The target is the tyrosine recombinase XerD from Enterobacterales.

Target sequence: MTHLTTPEIELLLNSLNKEEKKLALLCLSTGARWGEAESLAAQQVLKGRVIFLNTKNGDQRIVPISDKLEKEIRGKKKMGKLFNVDYINFCKILHVVKPDLPKGQATHVLRHTFASHFMMNGGNIIALQQILGHTSIIQTMVYAHLAPDYLQHAITLNPLKGEIEVE

Starting minibinder: MSREELRRRLLELAEQEPAAAKLIAYAEQQGLEMTDDEIEQLESIIAAKDDEDFEDDLENYEKHLKKRAAAQKAQ

The predicted pose of the binder on its target:
């Protein structure tokens, strides 16, 4: 089991301090990696979106966010780092909340949780690839099995849209 | 946990993975006594060294140690 259920998410958020909770909310809402979230600056949170930068090659990806999340993580801050979070303490709390976490999946479980719920909620896997910043769809395909059964959509997503009368 | 147990675990990590050896040496150089939680987290990272996130985990851990070292010097 590589992602958090809704009850586990609630327990986690209730176990975190204020700064840790903001960082967790960001990761759960955008699929951000720990390092991206931990280093996030107010300047990277534009109205309605977060810009994640790849410092190694200068590439960026943009993830839309709600006004509610934007207010929670940035508020009125205009410059500087958004969160001050202790990495070890955060990892410790994650393991308390979910003791069966596979080794090496501590802070990455939030990104996996975002991706898993995105797919379970009927999200488009190509959109997920863009949100996670995966260069190959193969990386994203690990989440594909969580998608709902879309086969019944063939009834309406054809050129006739489920109709047989052309007039 | 005893200091002997902690030392044994650190030596095993250093022998297992050069990246772990570098982090442990850095902590020693900075006069940081690694906590039980820090050792457990490092063990968890090394156990998953084939994971796609391994390099990111090492970077996050290193940043943590650097932050601790900076805080210690400020006092």
């Amino acid at each position: 089991m590589t992602h958090l259920t809704t009850p586990e998410i609630e327990l986690l958020l209730n176990s975190l301090n204020k700064e840790e909770k903001k960082l967790a909310l960001l990761c759960l809402s955008t699929g951000a990696r720990w390092g991206e979230a931990e280093s996030l600056a107010a300047q990277q949170v534009l109205k309605g979106r977060v810009i994640f930068l790849n410092t190694k090659n200068g590439d960026q990806r943009i993830v839309p966010i709600s006004d509610k999340l934007e207010k929670e993580i940035r508020g009125k801050k205009k410059m500087g780092k958004l969160f001050n979070v202790d990495y070890i303490n955060f990892c410790k709390i994650l393991h308390v909340v979910k003791p069966d976490l596979p080794k090496g999946q501590a802070t990455h479980v939030l990104r996996h949780t975002f991706a898993s719920h995105f797919m379970m909620n009927g999200g488009n896997i190509i959109a997920l690839q863009q949100i996670l910043g995966h260069t190959s769809i193969i990386q994203t395909m690990v989440y594909a099995h969580l998608a709902p059964d879309y086969l019944q959509h063939a009834i309406t997503l054809n050129p006739l849209k489920g109709e047989i009368e052309v007039e | 946990m005893s200091r002997e147990e902690l030392r044994r675990r650190l030596l095993e990590l250093a022998e297992q993975e050069p990246a772990a050896a570098k982090l442990i040496a850095y902590a020693e150089q900075q006069g940081l006594e690694m906590t039980d939680d820090e050792i457990e987290q490092l063990e968890s990272i090394i156990a998953a060294k084939d994971d796609e996130d391994f390099e990111d985990d090492l970077e996050n851990y290193e940043k943590h140690l650097k932050k601790r070292a900076a805080a210690q010097k400020a006092q």

All structures and binding effects described here are computed, and none has been measured.

## E38R

The starting design is the first reference. Its Glu38, in helix 3, rests against target Ile88. With E38R, the predicted effect is negative. Arginine keeps that contact, and the binder even gains a hydrogen bond from Asp51 to target Gln105, so the contacts don't explain the loss.

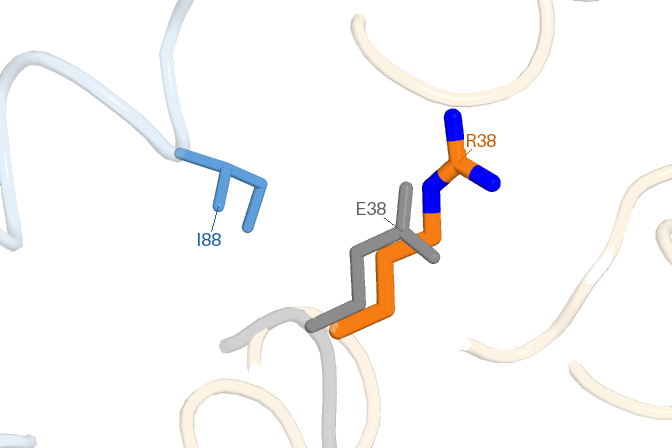
E38R beside target Ile88, with the old side chain in gray, the new one in orange and target residues in blue. These views use one predicted model apiece and draw its polar contacts as dashes; the text goes by what most predictions agree on, which may be fewer bonds.

## D57S/Y61F/H64K

These mutations all fall in helix 4, where Asp57 hydrogen-bonds to target His108, and Tyr61 and His64 cover target Tyr87 and Ile88. The predicted effect is strongly negative. The variant cannot be placed reliably on the target, so there are no new contacts to interpret and no single mutation to blame.

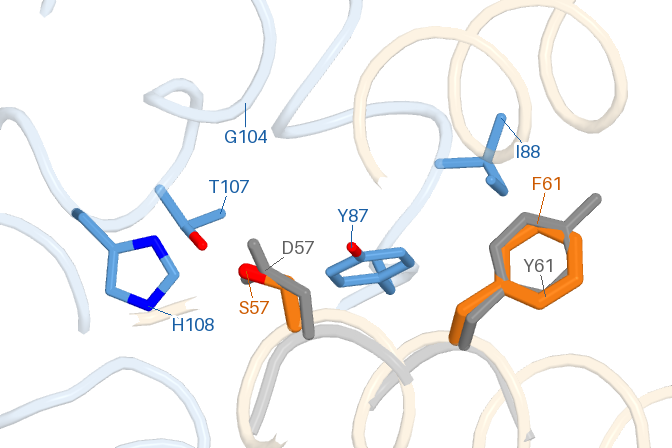
D57S and Y61F laid onto the reference pose, near target Tyr87, Ile88 and His108.

## D56E/Y61F/K63S

Binder Asp56 and Lys63 form salt bridges with target Arg33 and Glu38 respectively, while Tyr61 lies on the Tyr87/Ile88 patch. Here the predicted effect is neutral. The longer Glu56 keeps its bridge and adds contact with target His108, Phe61 retains only Tyr87, and Ser63 gives up its bridge. Gains and losses may cancel.

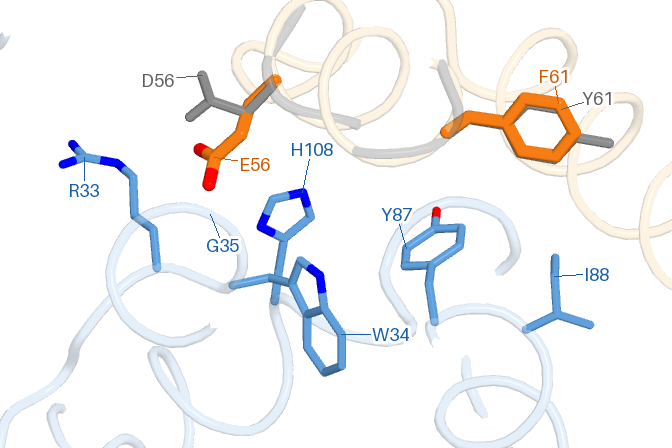
D56E and Y61F with target Arg33, Tyr87, Ile88 and His108.

## S44M/E52N/E59F

Binder Ser44 hydrogen-bonds to the backbone of target Gly104, whereas Glu52 and Glu59 only graze the target. Together, the mutations have a negative predicted effect. Met44 trades the Gly104 bonds for contact with target His95, Asn52 and Phe59 find no stable partner, and binder Gln41 loses target Tyr87. Methionine lacks a polar group suited to an exposed backbone, which may contribute.

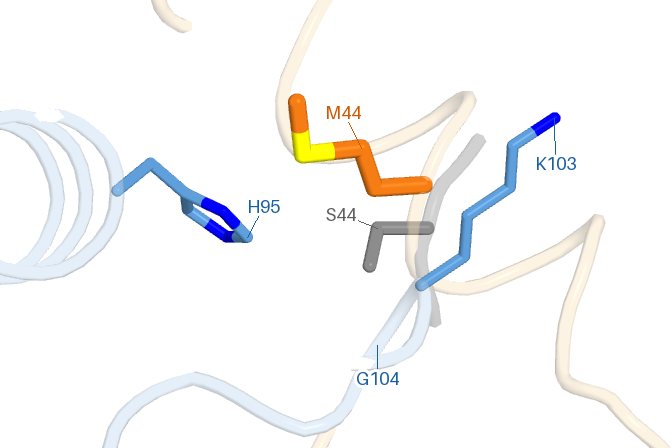
S44M with target His95, Lys103 and Gly104.

## D53Y

Binder Asp53, in helix 4, sits against target His108. Replacing it with tyrosine has a positive predicted effect, and this variant becomes the reference. The ring spans target His108 and His112, and the residue also hydrogen-bonds to Arg111. A broad aromatic side chain with a polar tip probably suits these histidines better than a short carboxylate.

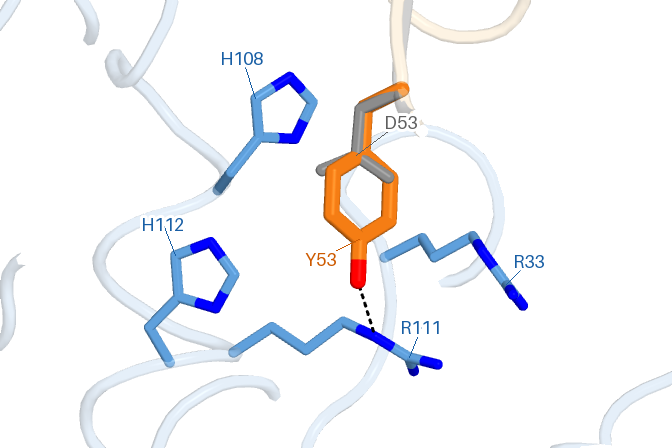
D53Y with target His108, Arg111 and His112.

## A47K/E52M/K67F

Binder Ala47 touches target Lys103, and Glu52 brushes Gln139. Binder Lys67 pairs with target Glu38 and hydrogen-bonds to the Val85 backbone, despite the like charge of nearby Lys81. The predicted effect is negative and large. Neither Lys47 nor Phe67 holds a contact, Met52 stays marginal, and binder Tyr61 leaves its patch. Plausible causes include losing the polar interactions at 67 and putting a positive charge beside target Lys103.

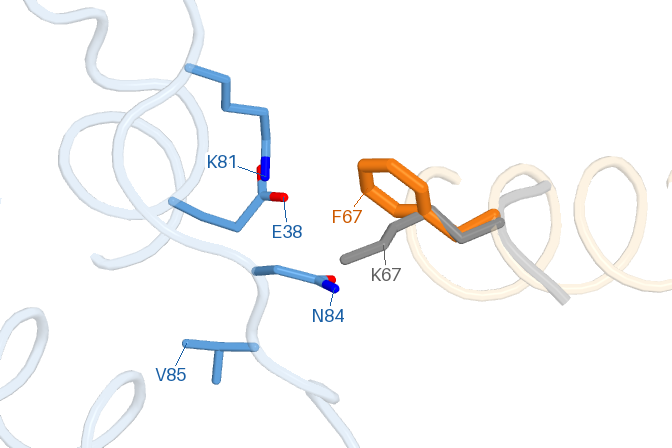
K67F with target Glu38, Lys81, Asn84 and Val85.

## N60S

In the middle of helix 4, Asn60 lies against target Trp34 and Tyr87. Shortening it to serine gives a negative predicted effect. Ser60 still reaches Tyr87 but not Trp34, suggesting that this position needs enough length to touch both rings.

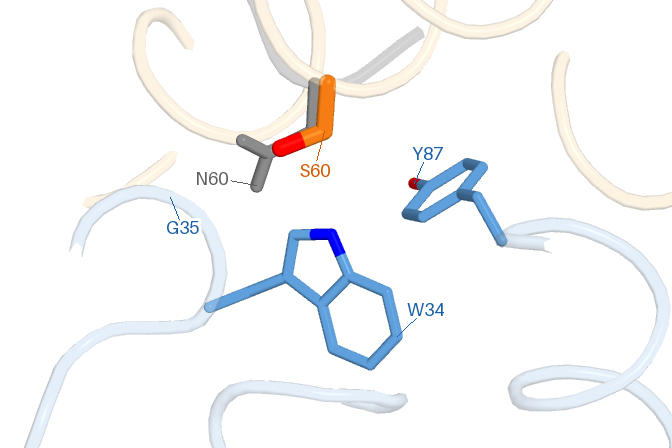
N60S with target Trp34, Gly35 and Tyr87.

## Q41Y/S44E/I45T

On helix 3, Gln41 hydrogen-bonds to target Tyr87 and touches Ile88 and Cys91, Ser44 bonds to the Gly104 backbone, and Ile45 skims Tyr87. The predicted effect comes out negative. Tyr41 extends to target Lys92 and His95 but drops Tyr87, Glu44 meets Lys103 instead of Gly104, and Thr45 has no lasting contact. Binder Ala47, Asp57 and Tyr61 lose contacts too, so the bulkier residues may be shifting the binder.

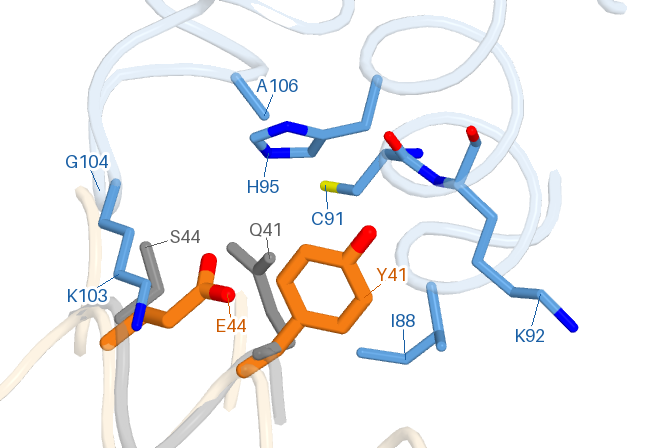
Q41Y and S44E with target Ile88, Cys91, Lys92, His95, Lys103 and Gly104.

## Y61F

This variant removes only the hydroxyl of binder Tyr61, which covers target Tyr87 and Ile88. The predicted effect is negligible, and the reference stays. Phe61 keeps both contacts, so the ring appears to do the work. That also makes Y61F an unlikely sole cause of the result for D57S/Y61F/H64K.

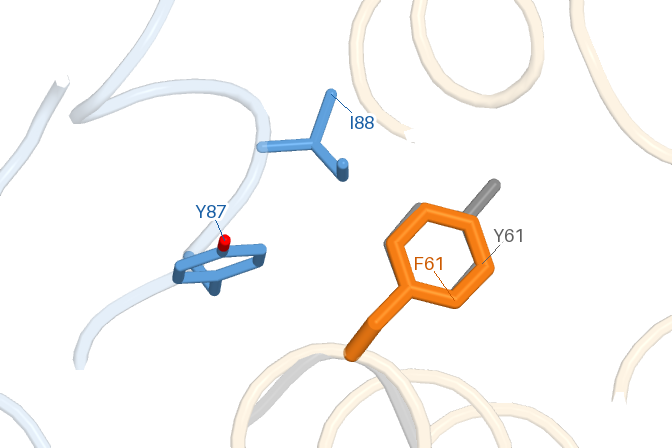
Y61F with target Tyr87 and Ile88.

## E38M/D57T/K67R

Binder Glu38 touches target Ile88, Asp57 bonds to His108, and Lys67 engages target Glu38 and the Val85 backbone. A strongly negative effect is predicted. Met38 keeps Ile88, Thr57 keeps the hydrogen bond with less packing, and Arg67 keeps the salt bridge but loses Val85. Binder Gln41 and Ser44 also lose their bonds to target Tyr87 and Gly104, hinting that modest local changes disturb how helix 3 sits.

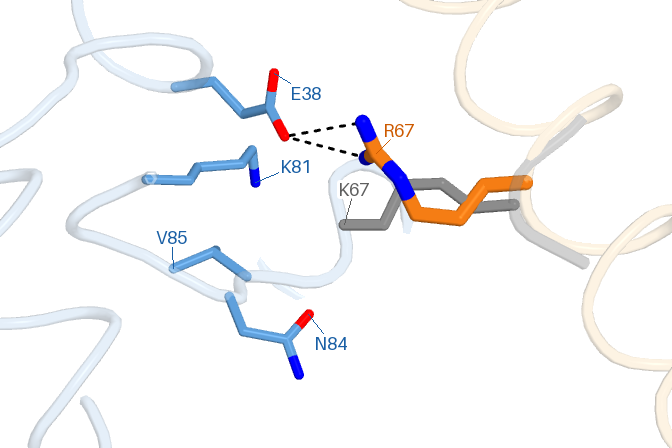
K67R with target Glu38, Lys81, Asn84 and Val85.

## E52L/Y53F/H64F

Binder Glu52 hardly reaches target Gln139, Tyr53 contacts His108, Arg111 and His112, and His64 rests on Tyr87 and Ile88. For this more hydrophobic set, the predicted effect is sharply negative. Both phenylalanines keep the packing, but Phe53 lacks the Arg111 bond and Leu52 has no stable partner. Binder Ala47, Asp57 and Tyr61 also shed contacts. Polar groups on the rings may matter, though neither is tested alone.

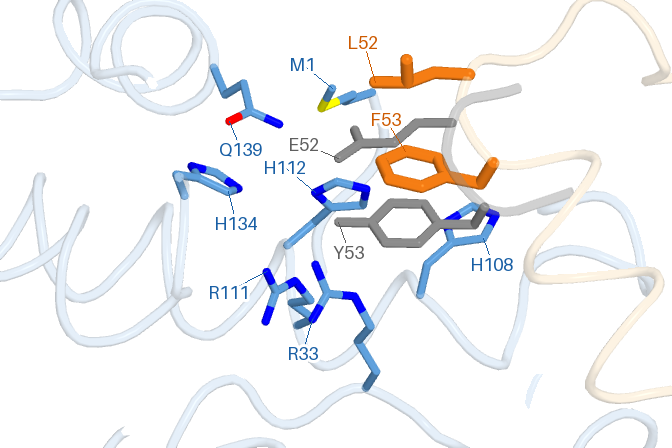
Y53F and E52L with target His108, Arg111, His112 and Gln139.

## A48I/D57T/E59A

Binder Ala48 lightly touches target Lys103 and Gly104, Asp57 bonds to His108, and Glu59 grazes Lys56. The combination has a large negative predicted effect. Ile48 presses against target Gly104 and Gln105, Thr57 retains only faint contacts, and Ala59 has no steady ones. Binder Gln41 moves from target Tyr87 to Lys103, and Ser44 loses its Gly104 bond. The branched side chains may crowd this target loop.

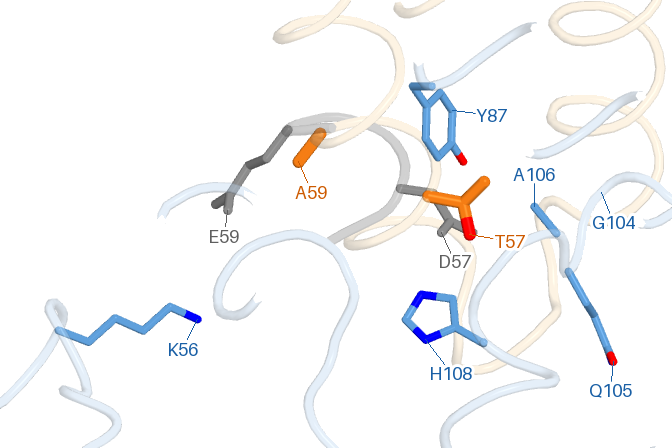
D57T and E59A with target Lys56, Tyr87, Gly104, Gln105 and His108.

## S44D/I46V/D57N

Binder Ser44 bonds to the target Gly104 backbone, Ile46 has no regular target contact, and Asp57 bonds to His108. The predicted effect is positive, and all three mutations enter the reference. Asp44 holds Gly104 and adds contact with Lys103. Asn57 bonds to target Tyr87, Thr107 and the backbones of Gly104 and Gln105, plausibly helped by an amide's ability to both donate and accept hydrogen bonds.

Elsewhere, binder Glu52 takes over the salt bridge to target Arg33 from Asp56, while Gln41 and Tyr53 lose their bonds to Tyr87 and Arg111. A better grip on the Gly104 loop may outweigh those losses, but the credit belongs to the set.

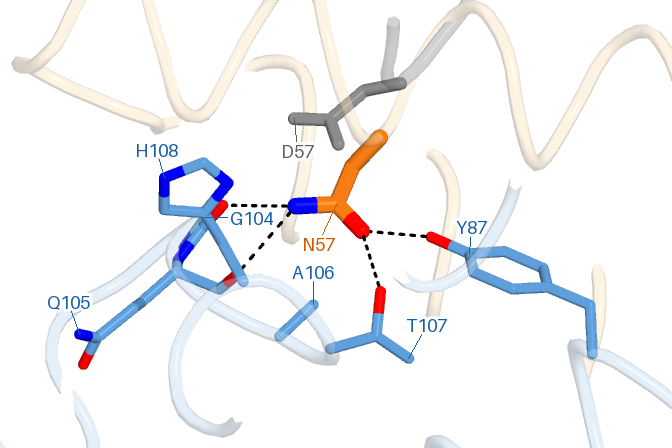
D57N with target Tyr87, Gly104, Gln105, Thr107 and His108.

## A48G/D51S/K63R

In the current reference, Ala48 touches target Gly104, Asp51 in the binder's loop has no steady partner, and Lys63 only skims target Gly35. These mutations yield a positive predicted effect and are carried forward together. Arg63 forms a salt bridge with target Glu38, while Gly48 and Ser51 merely brush the Gly104 loop. Binder Glu52 loses Arg33 and His108. The new bridge is an attractive explanation, although extra room near the target loop could also help.

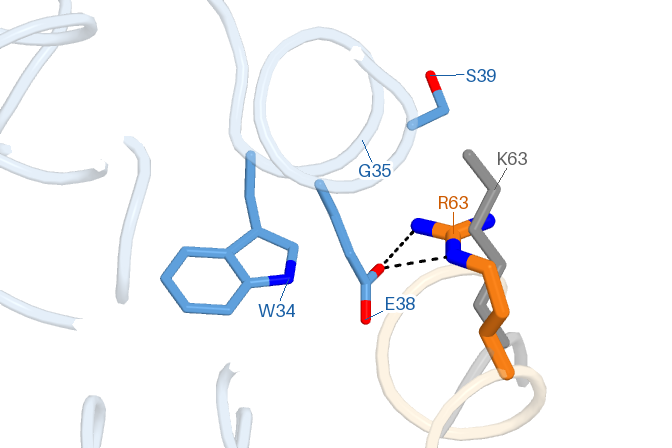
K63R with target Trp34, Gly35, Glu38 and Ser39.

## E38Y/N60L/K67Y

Binder Glu38 touches target Ile88, Asn60 meets Trp34 and Tyr87, and Lys67 holds target Glu38 and the Val85 backbone. The predicted effect is heavily negative, and no dependable bound arrangement emerges. Tyrosine cannot replace lysine's salt bridge, but without trustworthy contacts the cause remains open.

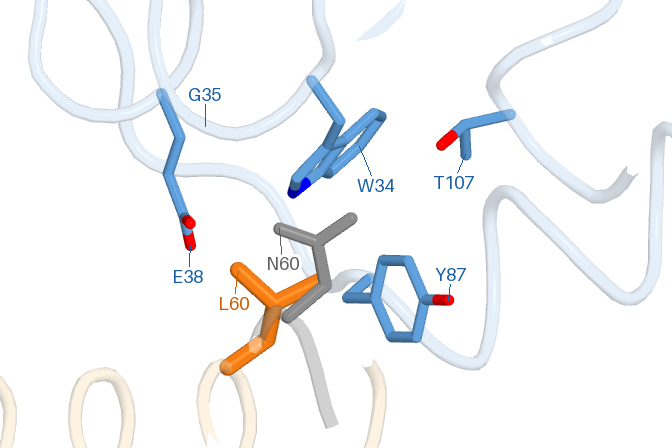
N60L laid onto the reference pose, near target Trp34, Glu38 and Tyr87.

## N57R

In this reference, binder Asn57 hydrogen-bonds only to the target Gly104 backbone. Arginine leaves the predicted effect neutral and is not kept. It preserves that bond, adds one to target Tyr87 and touches Ala106, but binder Gln41, Asp44 and His64 each lose an interaction. The site seems to tolerate a long, flexible hydrogen-bond donor without any net gain.

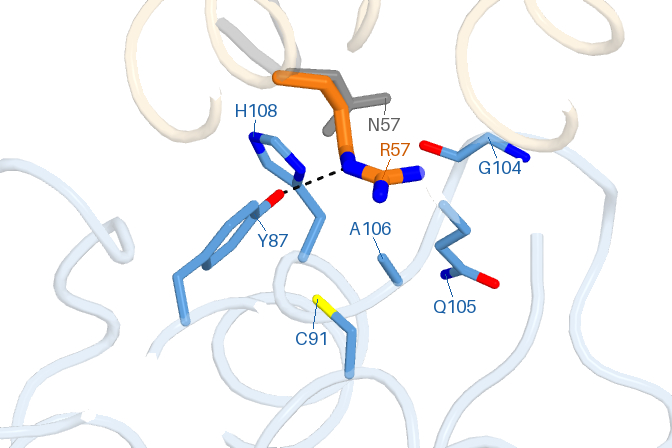
N57R with target Tyr87, Gly104 and Ala106.

## E12A/D56E/Y61F

Binder Glu12, in helix 1, makes no steady target contact. Asp56 pairs with target Arg33 and touches His108, and Tyr61 rests on Ile88. Essentially no change is predicted, so the reference stands. Glu56 and Phe61 keep those partners and Ala12 gains none, suggesting that an acid at 56 and a ring at 61 matter more than their exact identities.

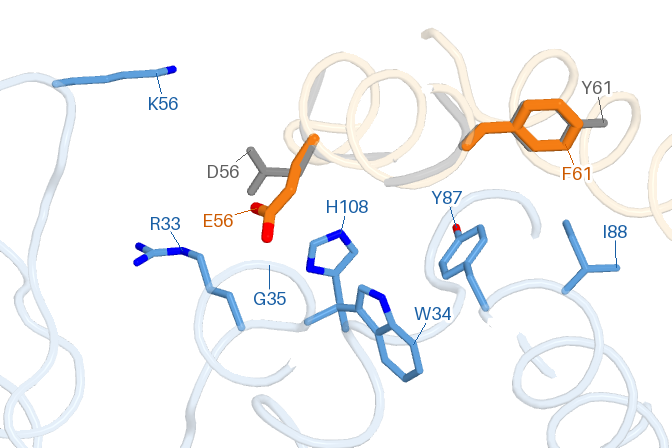
D56E and Y61F with target Arg33, Ile88 and His108.

## D44S/Y53N/R63K

Binder Asp44 holds target Lys103 and Gly104, Tyr53 lies along Gln105, His108 and His112 with a hydrogen bond to the last, and Arg63 pairs with target Glu38. The predicted effect is negative. Ser44 keeps only a backbone-to-backbone bond with Gly104, Asn53 reaches only His108, and Lys63 has no stable partner. All three sites lose interactions, so the cost may be shared.

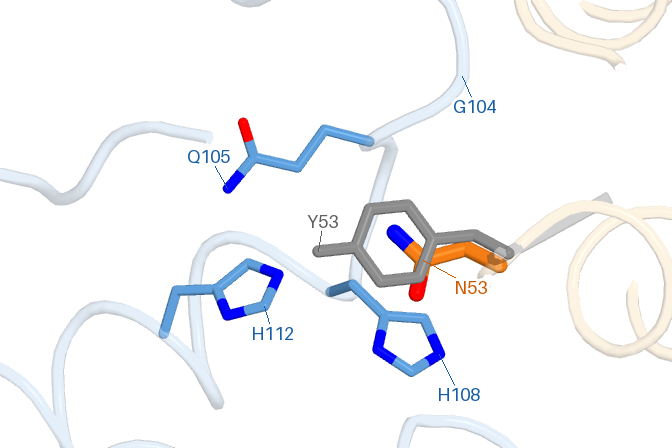
Y53N with target Gly104, Gln105, His108 and His112.

## What the predictions favor against XerD

The best design carries S44D/I46V/A48G/D51S/D53Y/D57N/K63R. Its predicted binding is far better than that of the start, and its interface is modelled with confidence.

Final sequence: MSREELRRRLLELAEQEPAAAKLIAYAEQQGLEMTDDEIEQLEDIVAGKDSEYFEDNLENYERHLKKRAAAQKAQ

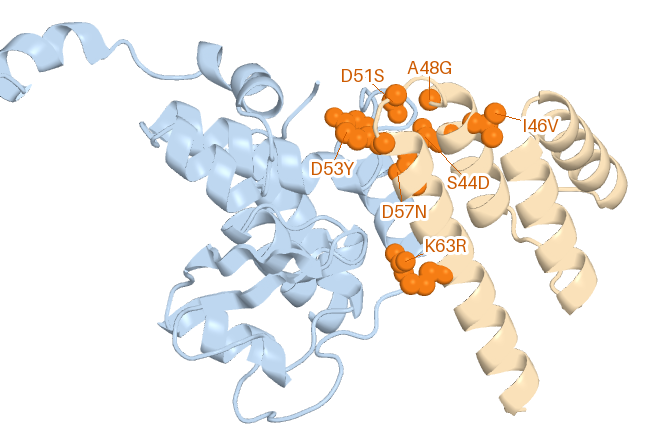
The final complex, with the target in pale blue, the binder in pale orange and the side chains that differ from the start as orange spheres.

Binder helices 3 and 4 carry the interface. The clearest preference is tyrosine at 53, against target His108 and His112, the only gain isolated by a single mutation. At the target's Gly104 loop, the predictions favor a short polar residue such as aspartate at 44, small residues at 47 and 48, and a hydrogen-bonding side chain at 57, where asparagine and arginine perform alike.

Around target Trp34, Tyr87 and Ile88, they favor keeping binder Glu38, Gln41, Asn60 and His64, with either tyrosine or phenylalanine at 61. Complementary charges complete the site: binder Asp37 faces target Lys92, an acid at 56 faces Arg33, and Arg63 and Lys67 face target Glu38.

The predictions disfavor arginine at binder position 38 and serine at 60. On weaker evidence from combined mutations, they also argue against longer side chains at 44, serine or threonine at 57, aromatics at 67, and broadly replacing polar interface residues with hydrophobic ones.